Minibinder variants against UPF0102 protein AMK43_04565

The target is UPF0102 protein AMK43_04565 from Leptotrichiaceae, and the sequence used here may be a single domain of it.

Target sequence: MKKKREIGFEFEDLAKKYLIEKGMRYIESNFYTRYGEIDLIFTDEDDKILVFVEVRYRKNTEFGEPLETIDRRKLEKIMISSQIYIKEKRWKQNVRYDVIGIKKDKSGNNKIDWIKNAF

The site has a hydrophobic middle, formed by target residues Leu67, Leu75, Met79, Tyr97 and Phe119. Around it lie the charged Glu65, Glu68, Arg72 and Glu76, a loop from Trp91 to Gln93, and the C-terminal stretch around Asn117.

The starting design is a 69-residue minibinder that meets this site with helices 1 and 3: METPSERHLRLRMALLRTLMMAGEKLESGAITPAEFDAVVEEANKYVREDPSLAGFKANFVRIIRRRAQ

Predicted complex (target, then binder):
Amino acid sequence: MKKKREIGFEFEDLAKKYLIEKGMRYIESNFYTRYGEIDLIFTDEDDKILVFVEVRYRKNTEFGEPLETIDRRKLEKIMISSQIYIKEKRWKQNVRYDVIGIKKDKSGNNKIDWIKNAF
Amino acid sequence: METPSERHLRLRMALLRTLMMAGEKLESGAITPAEFDAVVEEANKYVREDPSLAGFKANFVRIIRRRAQ
Repeated sequence: MKKKREIGFEFEDLAKKYLIEKGMRYIESNFYTRYGEIDLIFTDEDDKILVFVEVRYRKNTEFGEPLETIDRRKLEKIMISSQIYIKEKRWKQNVRYDVIGIKKDKSGNNKIDWIKNAF
Repeated sequence: METPSERHLRLRMALLRTLMMAGEKLESGAITPAEFDAVVEEANKYVREDPSLAGFKANFVRIIRRRAQ
């Protein structure tokens, strides 16, 4: 039996492993600021792109586009928090914002939808 | 002094706010599709300043229009 917070961490961990398998380099998880949180942070293309990843879990068996479930205020909070991260790390190269959507298919297996450059 | 990455993020955030605010109005019926199209055209100013935003803009506009149907 799992609590809601533990379930959220499992989906973040699933997304993390998925992106590592796809060749992205993991940096860290759960970067907190007073403005919001960034779920996962990676680099891509041989460290040329810093990637901020939002992980979304959906309970229904049908995938809508993950961006359709994120409101404007949430996106603004992610972008503000990412600016803080970029300044702290003195990152000077390109950045990207991705969304990982996870839901159960009809067989009960996790289906991952990776939207690169989603916002 | 604004770095290139800070400039990119400022423009991306401005573009996002512009499109999402207009999209909310389109979905609620507060503006017409023609009025939304005008906002999309005006938002090209951000892409002219940073052409790398073109794909982001096109994708976001597509999603908004689909949601408003």

All structures here are computed, and every statement about binding is a prediction drawn from a modeled interface, with nothing measured. Each variant is made from the working design, meaning the best so far, and compared with it. Mutated residues always belong to the binder.

Ile63 to Ala, in helix 3, is expected to help. Alanine lies against target Leu67 and Glu68 just as isoleucine does. Binder Asn59 gains hydrogen bonds to the backbone of target Lys116 and Asn117, while helix 1 gives up contacts with target Leu75 and Arg72. The smaller side chain may let helix 3 settle closer. Ala63 is kept.

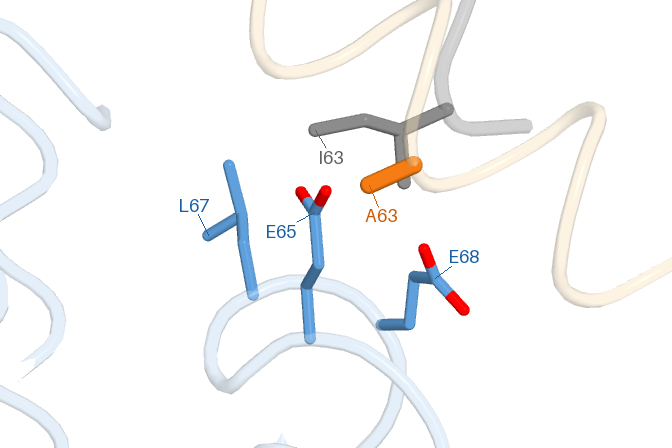
Ile63 to Ala, with the old side chain in gray, the new one in orange, and target Glu65, Leu67 and Glu68 in blue. Here and below, any dashes link polar atoms that lie close in one sampled model; the text goes by what most predictions agree on, which may be fewer bonds.

Ser5 to Leu, near the start of helix 1, outperforms the working design in silico. Serine only grazes the target, whereas leucine reaches target Ile86 and Val95, and covering these nonpolar side chains probably accounts for the gain. Farther along the helix, binder Met13, Met20 and Met21 also add contacts. Leu5 is carried forward.

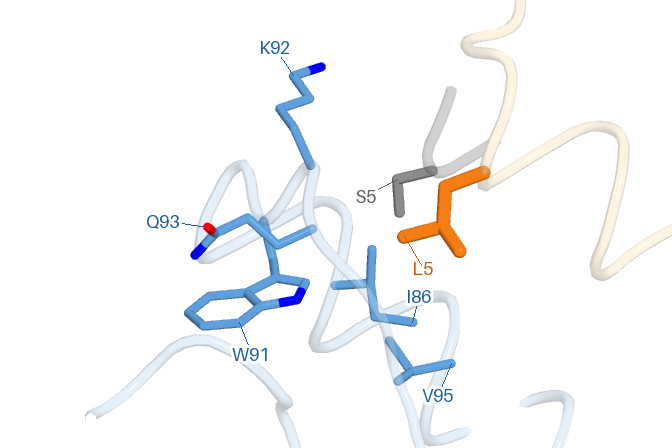
Ser5 to Leu, with target Ile86, Trp91, Lys92, Gln93 and Val95.

Phe56 to Ala, in helix 3, is expected to help greatly. Alanine still touches target Phe119, and binder Arg12 and Leu16 now reach that ring too, although some other helix 1 contacts drop away. The bulky phenylalanine may have kept the target's ring from nestling between the binder's helices. Ala56 joins the working design.

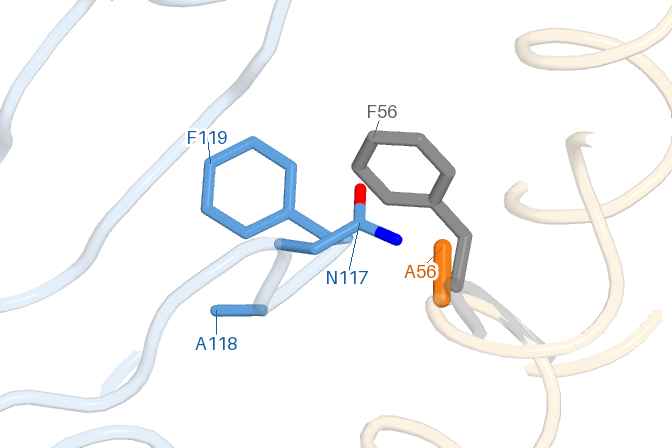
Phe56 to Ala near target Asn117, Ala118 and Phe119, with the old binder laid onto the new pose.

Leu5 to Arg underperforms by a wide margin in silico. In the working design, leucine rests on target Trp91, Lys92 and Val95. Arginine trades this packing for hydrogen bonds to target Asn94 and the backbone of Gln93. These apparently do not make up for the lost packing and a positive charge placed near target Lys92. Leu5 stays.

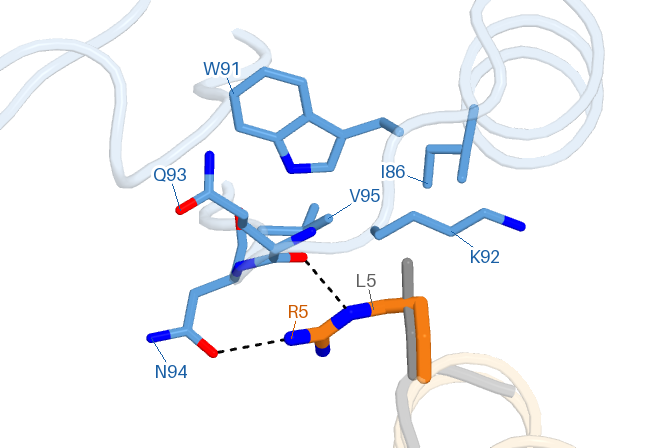
Leu5 to Arg, with target Trp91, Lys92, Gln93, Asn94 and Val95.

Leu5 to Lys is expected to hurt badly. Lysine loses the same packing and offers only a hydrogen bond to the backbone of target Gln93. Together with the arginine result, this suggests that a long, positive side chain suits this loop poorly. The mutation is dropped.

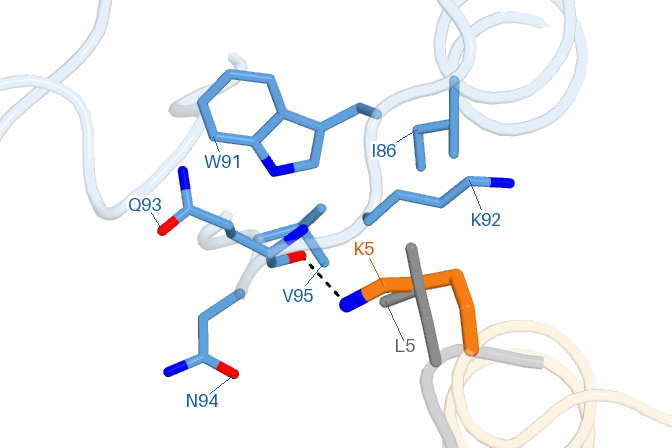
Leu5 to Lys, beside target Ile86 and the stretch from Trp91 to Val95.

A variant combining Leu5 to Lys, Leu9 to Ala, Met20 to Ser and Glu24 to Leu underperforms severely in silico and is set aside. It cannot be placed reliably on the target, so its contacts are unknown. Beforehand, binder Met20 lies on target Asp71 and Arg72, and binder Glu24 pairs with that arginine. Lys5 is very costly alone, so the result says little about the other mutations.

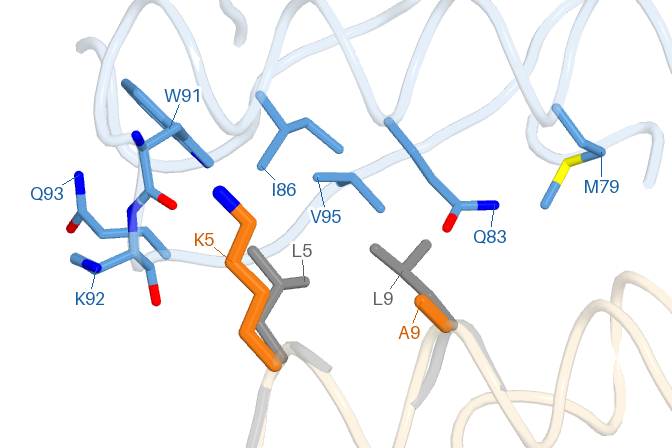
Leu5 to Lys and Leu9 to Ala, laid onto the earlier pose near target Met79, Gln83, Ile86 and Lys92.

Together, Leu5 to Val, Met13 to Leu, Phe60 to Leu and Arg66 to Asn are expected to help. Val5 retains contact with target Lys92, and Leu13 with target Met79. Leu60 stays on target Phe119 but lets go of Leu67 and Leu75, and Asn66 replaces a salt bridge to target Glu68 with a hydrogen bond. Binder Arg12 gains hydrogen bonds to target Asn117 and the Val95 backbone. Shorter side chains may allow a closer fit, though no single mutation can take the credit. All four are kept.

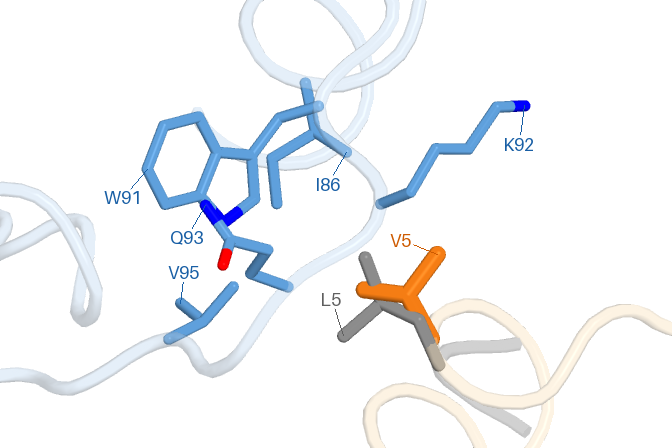
Leu5 to Val, with target Ile86, Trp91, Lys92 and Val95.

Val5 to Asn is expected to make little difference. Contact with target Lys92 gives way to hydrogen bonds with the backbone of target Trp91 and Gln93. A compact, neutral polar residue seems able to serve here, so the position need not be hydrophobic. The working design retains Val5.

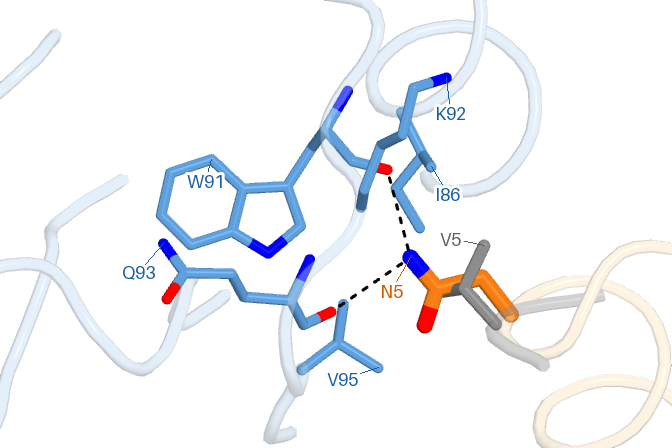
Val5 to Asn, beside target Trp91, Lys92 and Gln93.

The combination of Arg12 to Val, Met20 to Gln, Arg62 to Gln and Arg67 to Met is expected to hurt greatly and is not kept. No dependable model of the complex emerges. In the working design, Arg12 lies on target Met79, Tyr97 and Phe119, Met20 on target Asp71, Arg72 and Leu75, and the other arginines meet target Glu65 and Glu68. Lost charge pairing and valine's poor fit to a helix are plausible causes that cannot be separated.

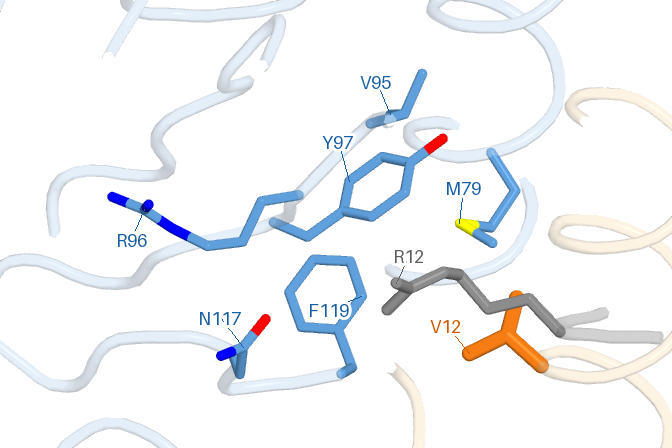
Arg12 to Val, with target Met79, Tyr97, Asn117 and Phe119.

With Leu9 to Glu, Leu13 to Glu, Arg17 to Glu and Leu60 to Gln, the design underperforms heavily in silico. Its position on the target is uncertain. The original leucines cover target Ile86, Tyr97, Met79 and Phe119, where polar groups would probably shed water for little return. Glu17 would also face target Glu76 with a like charge in place of a salt bridge. The set is discarded.

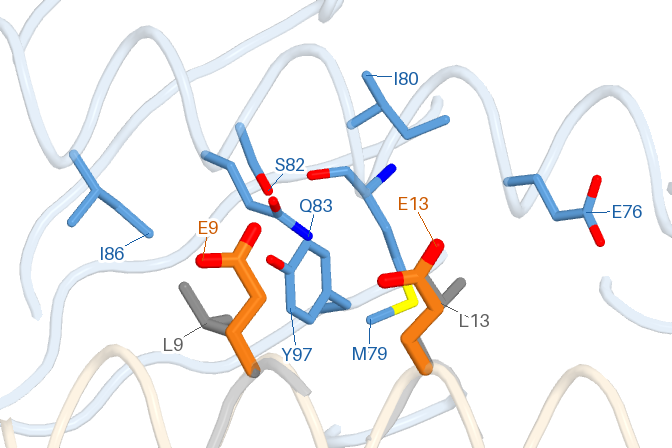
Leu9 to Glu and Leu13 to Glu, laid onto the earlier pose near target Glu76, Met79, Gln83, Ile86 and Tyr97.

Arg17 to Lys, in helix 1, performs about level with the working design in silico. Lysine still leans on target Glu76 but lacks arginine's salt bridge, which suggests that the bridge is dispensable, at least while a positive charge remains nearby. Arg17 stays.

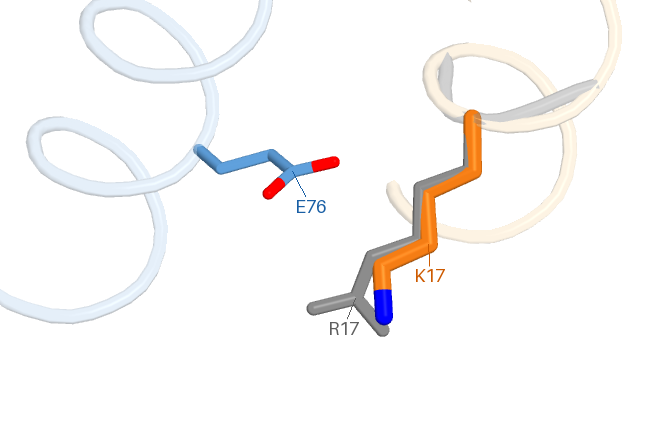
Arg17 to Lys, next to target Glu76.

Ala63 to Ile is expected to hurt. Isoleucine touches target Glu65 as well as Leu67 and Glu68, yet binder Arg12 loses its packing against target Phe119, and binder Met20 leaves target Asp71 and Leu75. Bulk on helix 3 seems to disturb the seating of helix 1. Ala63, now favored in both directions of the swap, remains.

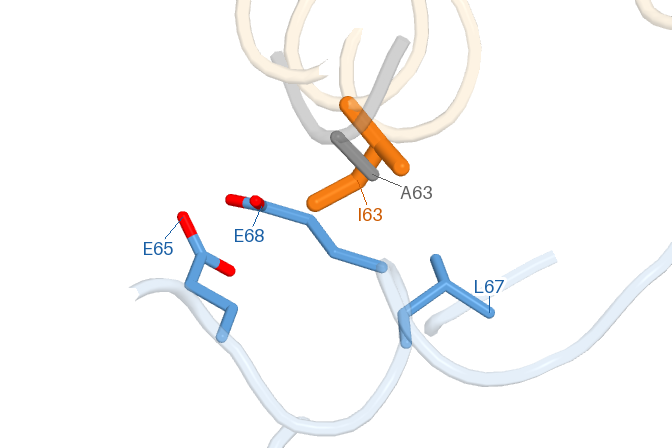
Ala63 to Ile, with target Glu65, Leu67 and Glu68.

Leu13 to Tyr leaves predicted binding essentially unchanged. The ring keeps the contact with target Met79 and extends to Glu76, while binder Arg17 loses its packing on that glutamate and sits near the like-charged target Arg72. These effects may cancel, and Leu13 is retained.

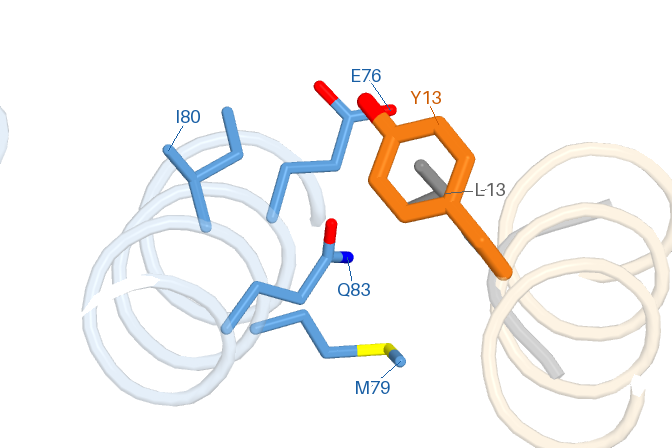
Leu13 to Tyr, with target Glu76, Met79, Ile80 and Gln83.

Arg12 to Ile, in helix 1, underperforms in silico. Isoleucine still meets target Met79 and Tyr97, but it misses Phe119 and cannot make arginine's hydrogen bonds to target Asn117 and the backbone of Val95 and Phe119. Binder Asn59 also loses hold of target Ile115 and Lys116, so the branched side chain may unsettle the wider interface. It is not adopted.

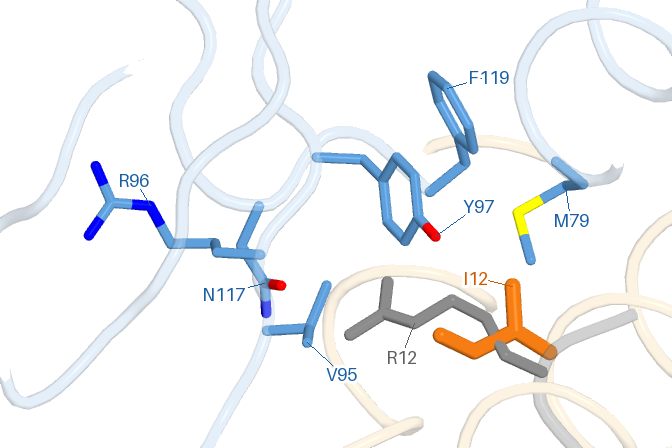
Arg12 to Ile, with target Met79, Val95, Tyr97, Asn117 and Phe119.

Glu6 to Gln is expected to be neutral. Although Glu6 pairs with target Lys87 in the starting design, it has no lasting target contact in the working design, and neither does glutamine. Glu6 is left in place.

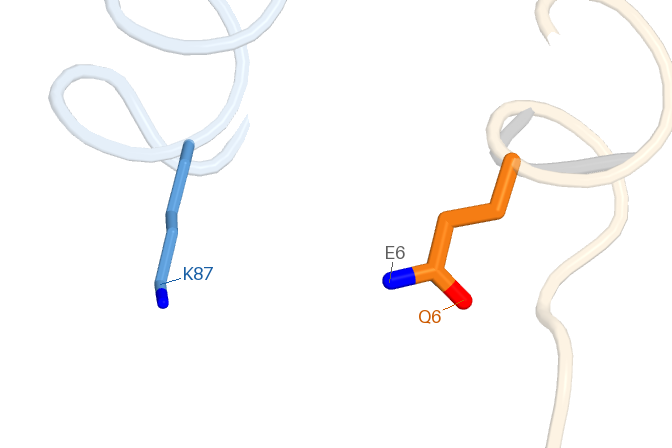
Glu6 to Gln, with target Lys87.

Met21 to Tyr roughly matches the working design in silico. Both side chains lie against target Arg72, and tyrosine adds a hydrogen bond to it. At the rim of a site, such a bond probably gains little over bonding with water. Met21 stays.

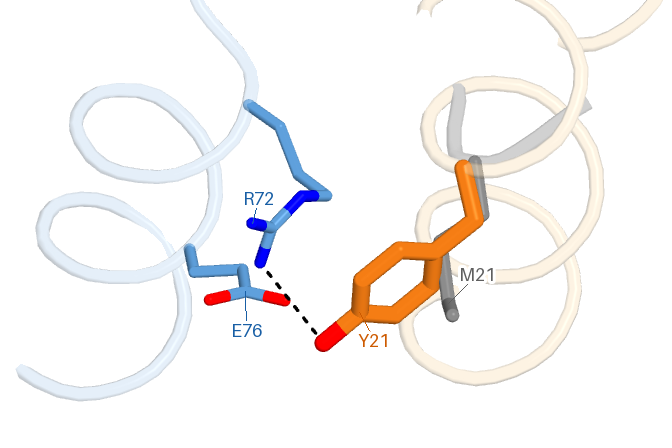
Met21 to Tyr, near target Arg72 and Glu76.

Met21 to Trp, Glu24 to Gln, Ala56 to Thr and Asn59 to Val, made together, are expected to hurt badly. Trp21 hardly reaches target Arg72, and Gln24 reduces the salt bridge there to a hydrogen bond. Thr56 still bonds to target Asn117, but the backbone-to-backbone link is gone, and Val59 cannot reproduce asparagine's bonds to the backbone of target Lys116 and Asn117. A looser hold on the target's C-terminus may contribute, though no mutation is isolated. None is kept.

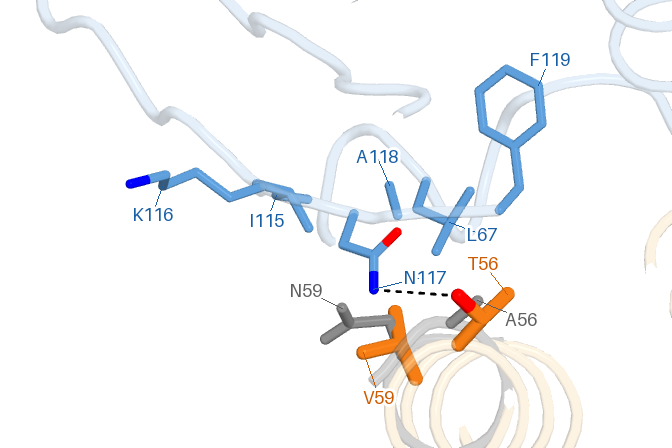
Asn59 to Val and Ala56 to Thr, with target Leu67 and Ile115 through Phe119.

Arg12 to Ala holds about even in silico. Of arginine's extensive contacts, alanine preserves only the one with target Met79, so the contacts do not explain the result. It does suggest that isoleucine's penalty comes from its beta-branched shape more than from the missing hydrogen bonds. The working design keeps Arg12.

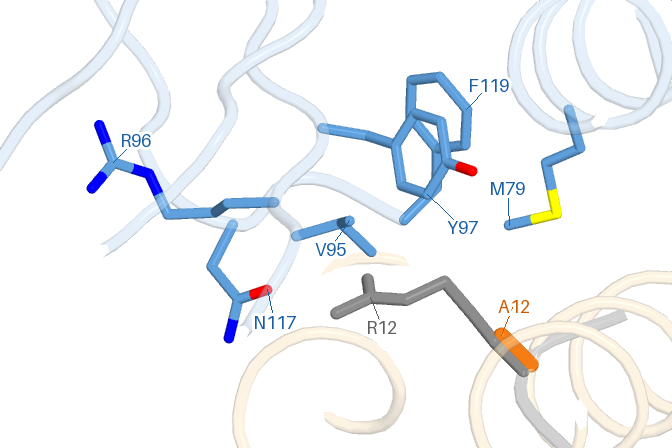
Arg12 to Ala, with target Met79, Val95, Tyr97, Asn117 and Phe119.

A variant carrying Glu6 to Asp, Leu16 to Phe, Asn59 to Tyr and Arg62 to Lys underperforms sharply in silico. Asp6 stays clear of the target, and Lys62 loses the salt bridge to target Glu65. Phe16 and Tyr59 touch more of the target than their predecessors, but Tyr59 gives up the hydrogen bonds to the backbone of target Lys116 and Asn117, and binder Met20 comes off target Asp71 and Leu75. Crowding and lost polar contacts may both matter. The variant is dropped.

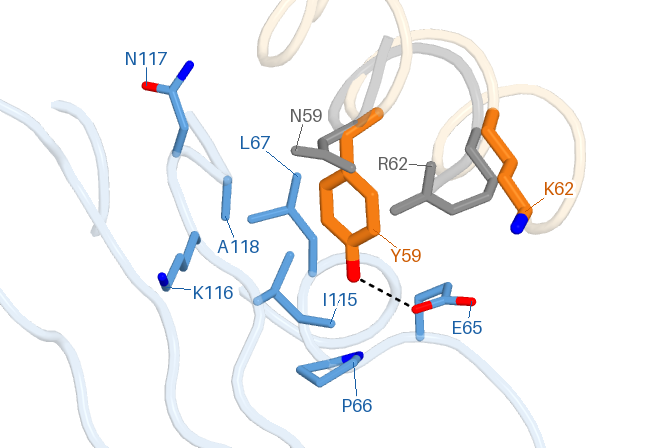
Asn59 to Tyr and Arg62 to Lys, with target Glu65, Leu67 and Ile115 through Ala118.

The best design overall carries Ser5 to Val, Met13 to Leu, Phe56 to Ala, Phe60 to Leu, Ile63 to Ala and Arg66 to Asn. It far outperforms the starting design in silico, and its interface is predicted with confidence.

Final sequence: METPVERHLRLRLALLRTLMMAGEKLESGAITPAEFDAVVEEANKYVREDPSLAGAKANLVRAIRNRAQ

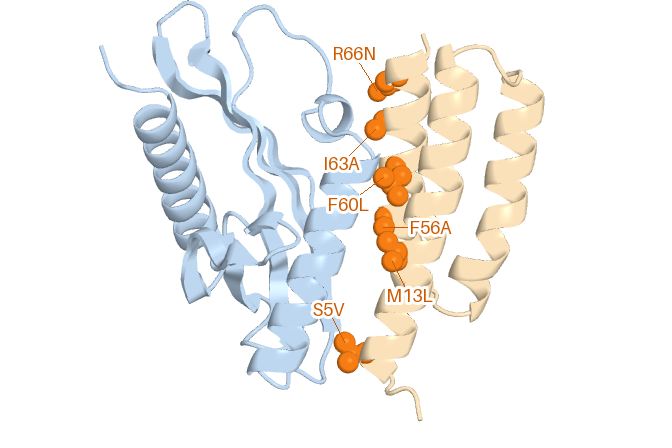
The final complex, with the target in pale blue, the binder in pale orange, and side chains that differ from the start as orange spheres.

The predictions favor a binder with small side chains where helix 3 meets the target. The clearest cases are alanine at binder position 56, against target Phe119, and at 63, against target Leu67 and Glu68. They also favor nonpolar residues at binder positions 9, 13, 16, 20 and 60 over the hydrophobic middle, though that evidence comes mostly from combined mutations, and tyrosine is tolerated at 13. Binder position 5 does well with a neutral residue such as leucine, valine or asparagine.

Among polar contacts, the predictions support keeping binder Asn59 on the backbone of target Lys116 and Asn117, binder Arg62 opposite target Glu65, and binder Glu24 opposite target Arg72, although none of these is tested alone. Binder positions 6, 17 and 21 accept glutamine, lysine and tyrosine respectively, and position 12 takes either arginine or alanine. The features to avoid in the binder, by these predictions, are a long positive side chain at 5, a beta-branched one at 12, bulk at 56 or 63, and probably acidic residues facing the hydrophobic middle or target Glu76.